# Tuning a minibinder against a fungal xylanase

The target is the GH11 domain of endo-1,4-beta-xylanase B from *Penicillium oxalicum*, an enzyme that cuts xylan. The site is a cleft lined with aromatic and acidic side chains. Every structure and binding effect here comes from computation rather than measurement.

Target sequence: AITSSQTGTNNGYYYSFWTNGAGSVSYSNGAAGQFSVNWANQGGGDFTCGKGWNPGKAQDISFSGTFTPNGNAYLSIYGWTTGPLVEYYILENFGSYNPGNGMTHVGTLTSDGSDYDIYKHTQVNQPSIVGTSTFDQYWSIRKNKRSSGTVTTANHFSAWASHGMNLGSHNYQILSVEGYQSSGSASMTVS

Starting 68-residue binder: EVRLTPEQRAAFVARMASAYDRNARADALRELMAEQGYDPEEVTTDERLEVLRANGLEPFEPMILGQR

Folding the sequences together gives this model.
């Protein structure tokens, strides 16, 4: 089990585990595209983790597994680009809190059996893949939550682009579990 | 200015307790720093840490440290 931030390759998949260190999080790589995480975070504890690719691309991403948050957590296709520096989420499931509050709603799309709300938000002087930076986030939030399925990422990227929300050069792209001030567990497989 | 009034500190702590996502926490810190006279686009990590430490807000340091 891994308890401090790191990245690497496991079974041919890129993986990323990031924690802000304020809590208890344990990440484990499993067979093929499987990973698991257990967490008990309070007082601002935050983490993201998962398996996928580096670089990412517009591709169909299949996932399955169990997502069992107690409180605030996200299950998403999560990625970064540079030039522009963008953090993006295609949010497939979440726990007690829908993060769409507090962000600018820019539209909707229908993809992979559900409508999604599209949001944009600017992070100012926050952690990124290149250190503390100011950058935009692009979000698609699925209305019909699920813990298994296929994400046609090209649909999201195209919908974002139609609103002037363009991606740069892809950095990593993972099936991600993220949690904040919550507890829980997840066992997910990506392909 | 690095010191918060007791009222400002209490308001920030209460806001952080209800900030259910990273964006809300980042916004709270940005606004706190702006209220204290810093330019949010130019404030440094050291300046943010100095404000947190001067006011007993060390538990919130992880939100501004590290690399994703």
């Amino acid at each position: 089990a891994i308890t401090s931030s790191q990245t690497g390759t496991n079974n041919g998949y890129y993986y990323s585990f990031w924690t802000n260190g304020a809590g208890s999080v344990s990440y484990s790589n499993g067979a093929a595209g499987q990973f698991s995480v257990n967490w008990a975070n309070q007082g601002g504890g935050d983490f993201t983790c998962g398996k996928g690719w580096n670089p990412g691309k517009a591709q169909d991403i299949s996932f399955s597994g169990t997502f069992t948050p107690n409180g605030n957590a996200y299950l998403s296709i999560y990625g970064w680009t540079t030039g522009p520096l963008v953090e993006y989420y295609i949010l497939e499931n979440f726990g007690s809190y829908n993060p769409g509050n507090g962000m600018t709603h820019v539209g909707t799309l229908t993809s992979d059996g559900s409508d999604y709300d599209i949001y944009k938000h600017t992070q100012v002087n926050q952690p990124s893949i290149v250190g503390t930076s100011t950058f935009d986030q692009y979000w698609s939030i699925r209305k019909n939550k699920r813990s298994s399925g296929t994400v046609t990422t090209a649909n999201h990227f195209s919908a974002w682009a139609s609103h002037g929300m363009n991606l740069g050069s892809h950095n990593y792209q993972i099936l991600s579990v993220e949690g904040y001030q919550s507890s829980g567990s997840a066992s997910m497989t990506v392909s | 200015e690095v010191r918060l009034t007791p009222e400002q500190r209490a308001a920030f702590v209460a806001r952080m307790a209800s900030a259910y996502d990273r964006n809300a926490r980042a916004d709270a810190l940005r606004e706190l720093m702006a209220e204290q006279g810093y330019d949010p686009e130019e404030v440094t990590t050291d300046e943010r840490l100095e404000v947190l430490r001067a006011n007993g807000l060390e538990p919130f340091e992880p939100m501004i440290l590290g690399q994703r």

Each candidate is built on and compared with the parent sequence, the best design so far. Target residues are identified as such; all others are the binder's.

## Y20P + A26G + R48M

Q: Loop residue Y20 rests on target Y97 and hydrogen-bonds through its backbone to target N72. In the helices, A26 meets target Q126 and R48 hydrogen-bonds to target N125's backbone. Is Y20P + A26G + R48M worth pursuing?

A: Yes, it is predicted to bind far better and becomes the parent sequence. P20 keeps the old contacts, G26 only grazes the target, and M48 lies against target V124 and N125. D21, D27 and T45 gain hydrogen bonds to target Y74, H121 and N125, respectively. Proline may stiffen the loop, but this candidate cannot apportion credit.

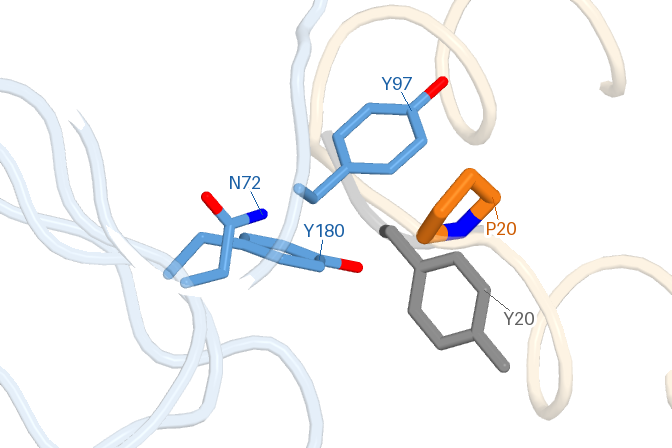
Y20P near target N72, Y97 and Y180, with the old side chain gray, the new one orange and target residues blue. Here and below, any dashes link polar atoms that lie close in one sampled model; a bond that most other predictions lack is treated as absent in the text.

## P20V + R22Y + T44L

Q: P20 contacts target N72 and Y97, R22 forms salt bridges with target E87 and E178, and loop residue T44 brushes target N125. Should P20V + R22Y + T44L enter affinity maturation?

A: No; predicted binding falls sharply, and the binder cannot be placed reliably. Losing R22's charge is one plausible cause.

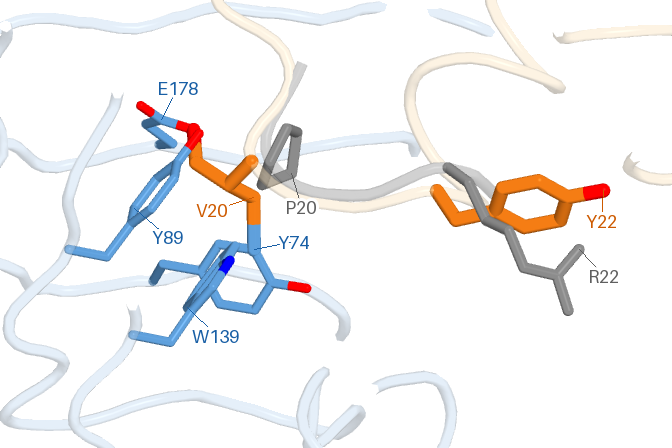
P20V + R22Y near target Y74, Y89, W139 and E178, with the parent overlaid on the new pose.

## M48R

Q: M48, in helix 3, lies against target V124 and N125. Is binding preserved, improved or reduced following M48R?

A: Greatly reduced, in the prediction. Arginine regains its hydrogen bond to target N125's backbone, but D21, D27 and V43 lose theirs to the target. This reversal isolates methionine's value, which probably lies in nonpolar packing.

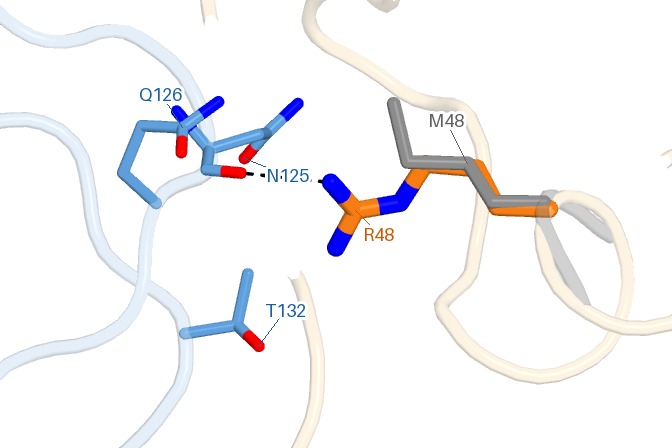
M48R near target N125, Q126 and T132, with the parent overlaid.

## E7A + A19L + N23H

Q: E7 has no lasting contact, and A19 skims target Y180 and Q181. N23, in helix 2, touches target H121 and hydrogen-bonds to target Q123 and Q137. Does E7A + A19L + N23H merit pursuit?

A: No, modelled binding is far worse, with no dependable placement. Histidine may fit N23's polar niche poorly, though the other replacements could contribute.

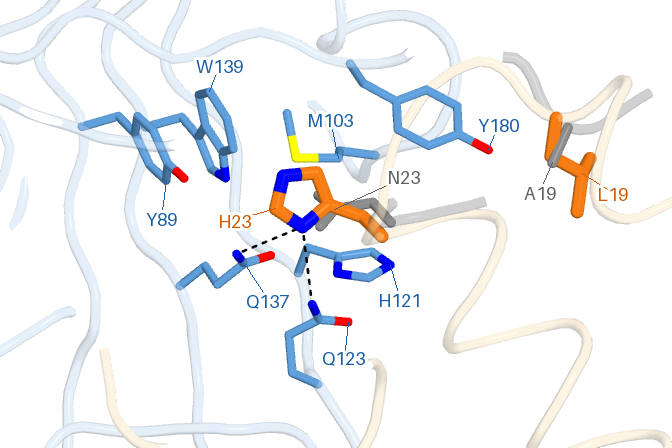
N23H + A19L with target H121, Q123, Q137 and Y180.

## A19N + D21T + D27Q

Q: A19 lightly touches the target, loop residue D21 engages target Y74 and Y97, and D27 hydrogen-bonds to target H121. Should A19N + D21T + D27Q go into affinity maturation?

A: No; it seems to undermine computed binding severely, leaving the binder's position uncertain. The aspartates' hydrogen bonds may require their particular reach and charge.

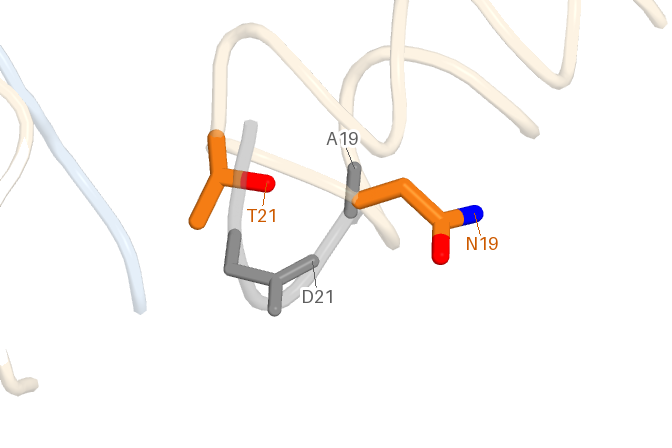
D21T + A19N with the parent overlaid and no target residue close enough to draw.

## D21I + Q67F + R68Y

Q: D21 hydrogen-bonds to target Y74, and Q67 to target I129's backbone. Terminal R68 nestles against target W18 and W80 and pairs with target acids D46, E87 and E178. How does binding fare following D21I + Q67F + R68Y?

A: It is predicted to drop steeply, and no convincing complex emerges. Tyrosine cannot replace R68's salt bridges, which may explain part of the loss.

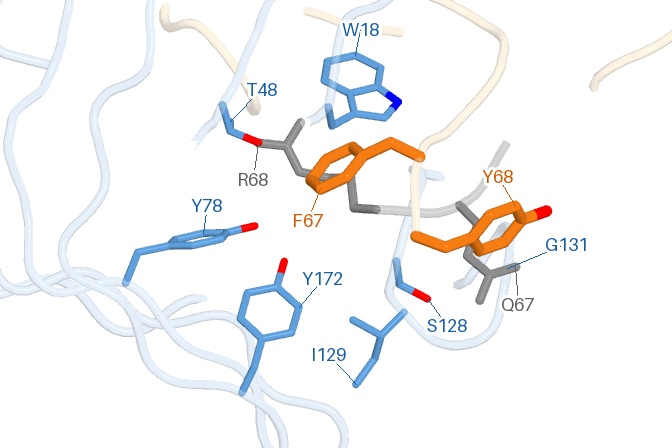
R68Y + Q67F among target W18, Y78, S128 and I129.

## D21G + N23R + R25Q

Q: D21 hydrogen-bonds to target Y74, and N23 to target Q123 and Q137, while R25 leans on target Y180. Is D21G + N23R + R25Q worth pursuing?

A: No, expected binding is far weaker, with no trustworthy orientation. Glycine might loosen the loop, and arginine might crowd N23's niche.

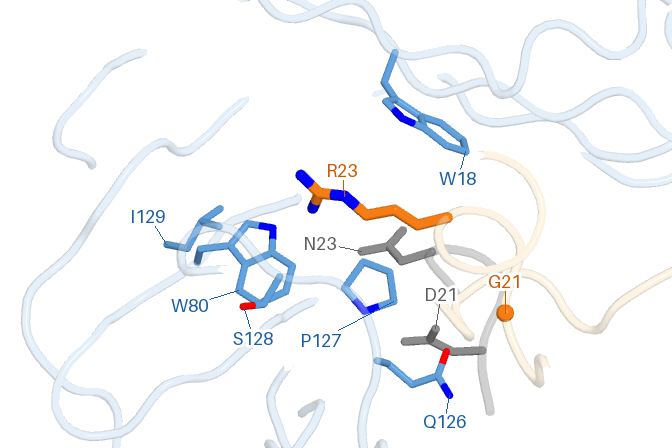
N23R + D21G near target W18, W80 and P127, with the parent overlaid.

## G66M

Q: G66, in the tail, makes glancing contact with target P127, S128, G131 and T132. Does G66M belong in affinity maturation?

A: Optional; predicted binding is about the same, so the parent sequence stays. Methionine reaches target N20, while Q67 loses packing against target I129 and R68 loses its backbone hydrogen bond to target Y172. These changes may cancel.

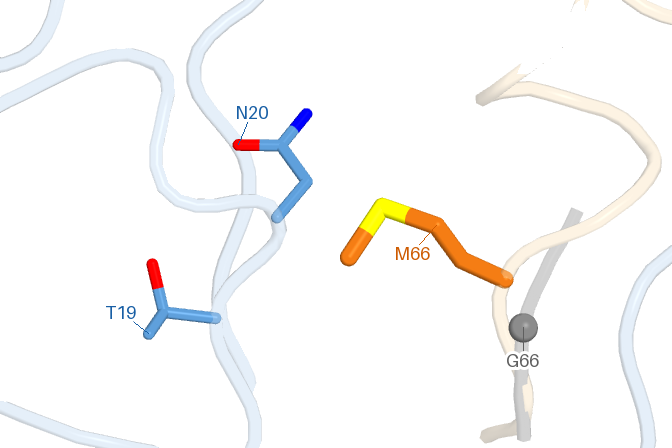
G66M beside target T19 and N20.

## D21I + R22F + N23L

Q: Around the start of helix 2, D21, R22 and N23 have polar partners including target Y74, E87 and Q123. Is binding preserved, improved or reduced following D21I + R22F + N23L?

A: Heavily reduced in the computation, which finds no reliable arrangement. Hydrophobic side chains presumably leave those partners unsatisfied.

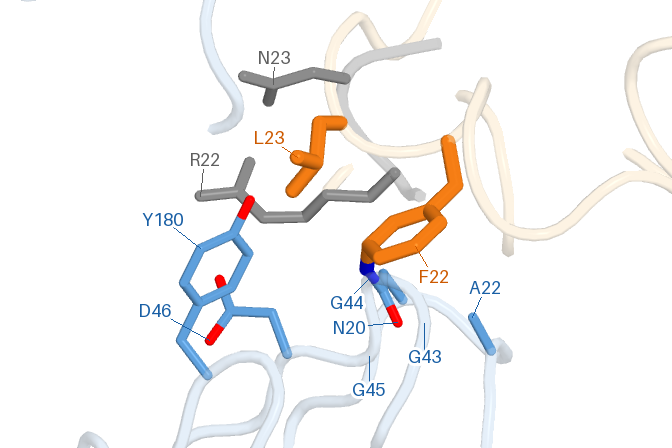
R22F + N23L near target N20, D46 and Y180, with the parent overlaid.

## N23S + D27R + Q67P

Q: N23 hydrogen-bonds to target Q123 and Q137, D27 to target H121, and Q67 to target I129. Is N23S + D27R + Q67P worth taking further?

A: No, it is predicted to bind far worse, and it sits differently. S23 grazes target Y180, R27 has no stable partner, and P67 meets target W139. The lost hydrogen bonds may have helped orient the binder.

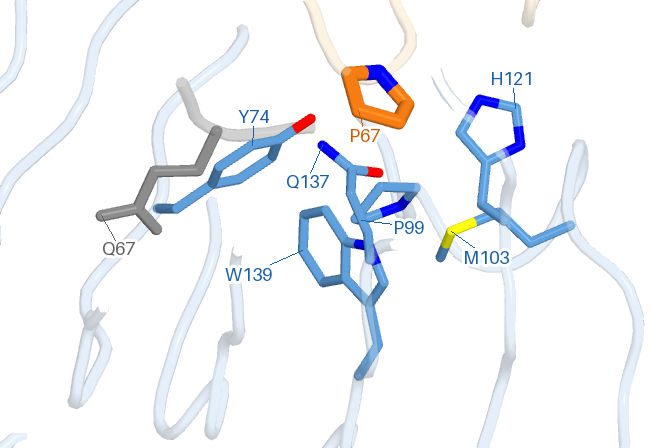
Q67P near target Y74, H121 and W139, with the parent overlaid.

## R68V

Q: R68 reaches past target W18 and W80 to target acids D46, E87 and E178. Should R68V enter affinity maturation?

A: No; modelled binding weakens. Valine keeps contact with target P127 and S128, including the backbone hydrogen bond, but loses the acidic and aromatic partners. R22 also loses its salt bridge to target E87. The cleft apparently prefers a long, positive side chain.

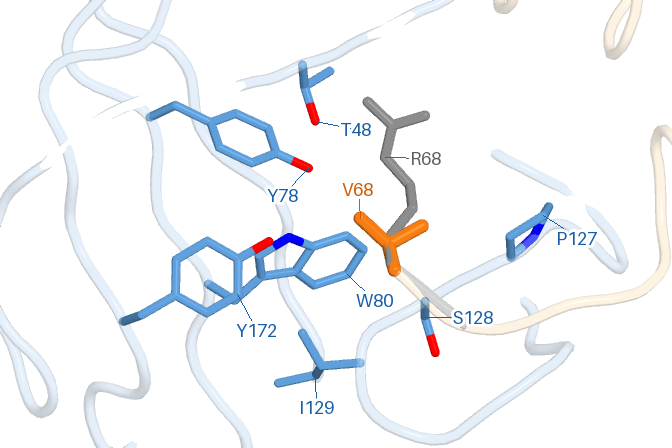
R68V among target Y78, W80, P127 and S128.

## P20F

Q: P20 sits against target Y97, its backbone hydrogen-bonded to target N72. What happens to binding following P20F?

A: It is predicted to be far weaker, with no credible placement. Tyrosine fits here in the starting design, so bulk alone is an unlikely explanation; this parent sequence may rely on proline's backbone constraint.

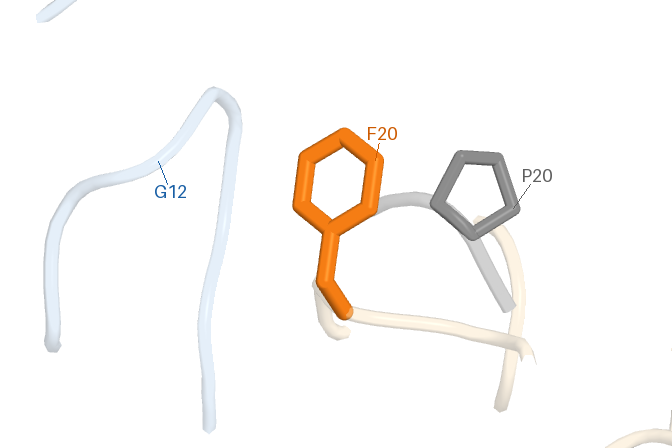
P20F near target G12, with the parent overlaid.

## P59R

Q: P59, in helix 4, has no persistent target contact. Is P59R worth pursuing?

A: Yes, it is predicted to bind better and becomes the parent sequence. R59 also lacks a steady partner, so contacts do not explain the gain. Removing proline might stabilize the helix.

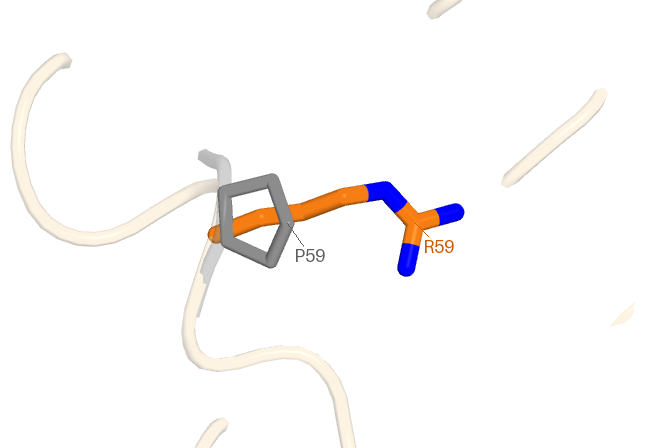
P59R, with no target residue near enough to show.

## D21T + M63A + Q67P

Q: D21 hydrogen-bonds to target Y74, M63 in helix 4 brushes target Q126 and P127, and Q67 hydrogen-bonds to target I129. Should D21T + M63A + Q67P advance to affinity maturation?

A: No; computed binding suffers badly, and the complex is uncertain. Lost hydrogen bonds or a proline-constrained tail could be responsible.

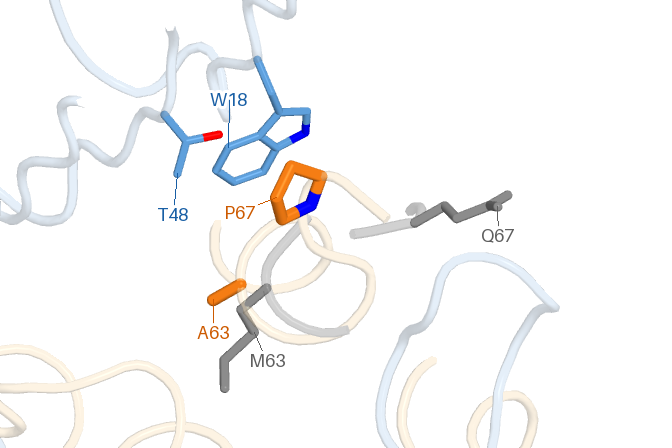
Q67P + M63A near target W18 and T48, with the parent overlaid.

## P20H + D21L + R68Y

Q: P20 and D21 rest on target Y97, while R68 pairs with target E87. Is binding preserved, improved or reduced following P20H + D21L + R68Y?

A: Sharply reduced, as modelled, with no settled placement. Both loop and tail probably suffer, consistent with P20F and R68V.

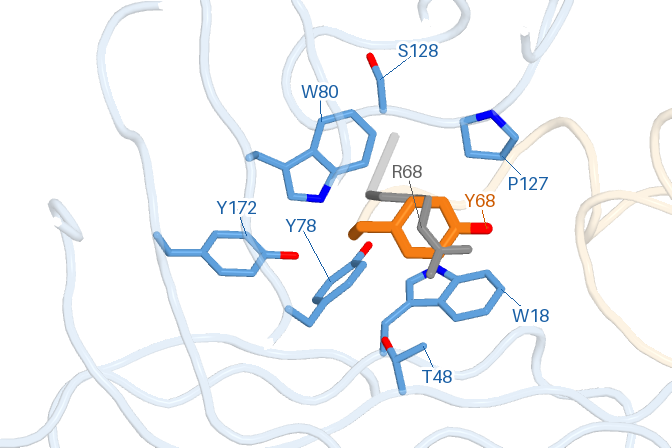
R68Y among target W18, Y78, W80 and Y172.

## R15K + R30L + Q67R

Q: R15, in helix 1, lacks steady contact. R30, in helix 2, touches target V124 and hydrogen-bonds to target T122's backbone, while Q67 contacts target I129 and G131. Does R15K + R30L + Q67R merit pursuit?

A: Yes, predicted binding is slightly better, and these replacements are kept. K15 remains unengaged, L30 keeps only the packing against target V124, and R67 retains the hydrogen bond to target I129 while touching target V130 and G131. Leucine may suit the nonpolar valine, but no replacement is isolated.

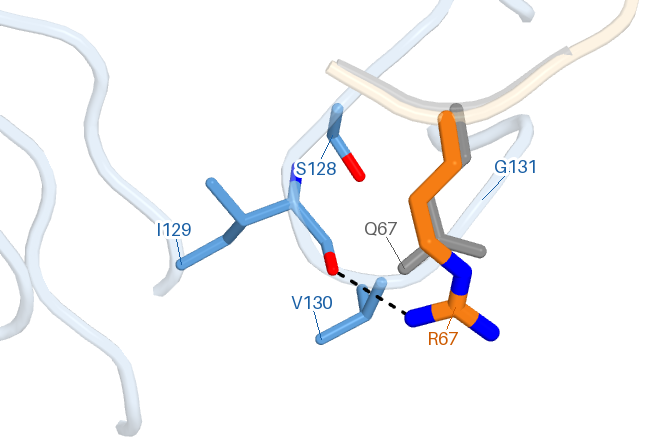
Q67R beside target S128, I129, V130 and G131.

## Y20P + A26G + R48M + P59R + R15K + R30L + Q67R

The best design overall carries these replacements and is predicted to bind far better than the start, with a confidently modelled interface.

Final sequence: EVRLTPEQRAAFVAKMASAPDRNARGDALLELMAEQGYDPEEVTTDEMLEVLRANGLERFEPMILGRR

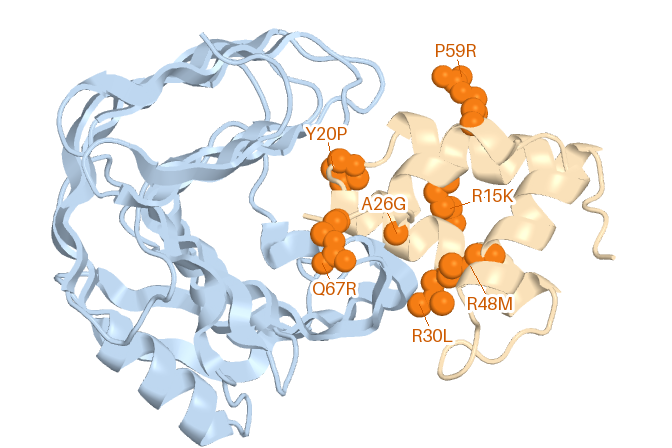
The final complex, with the target pale blue, the binder pale orange and side chains that differ from the start as orange spheres.

The predictions favor long, positive side chains in the acidic, aromatic cleft, supplied by R22 and R68. Around them, they favor proline at 20, methionine at 48 against target N125, and short hydrogen-bonding residues at 21, 23 and 27. Evidence for positions 21, 22, 23 and 27 comes only from contacts and combined replacements. Leucine suits 30, and either glutamine or arginine at 67 reaches target I129's backbone.

They disfavor making positions 21–23 hydrophobic, trading the cleft arginines for neutral residues, placing phenylalanine at 20 or restoring arginine at 48.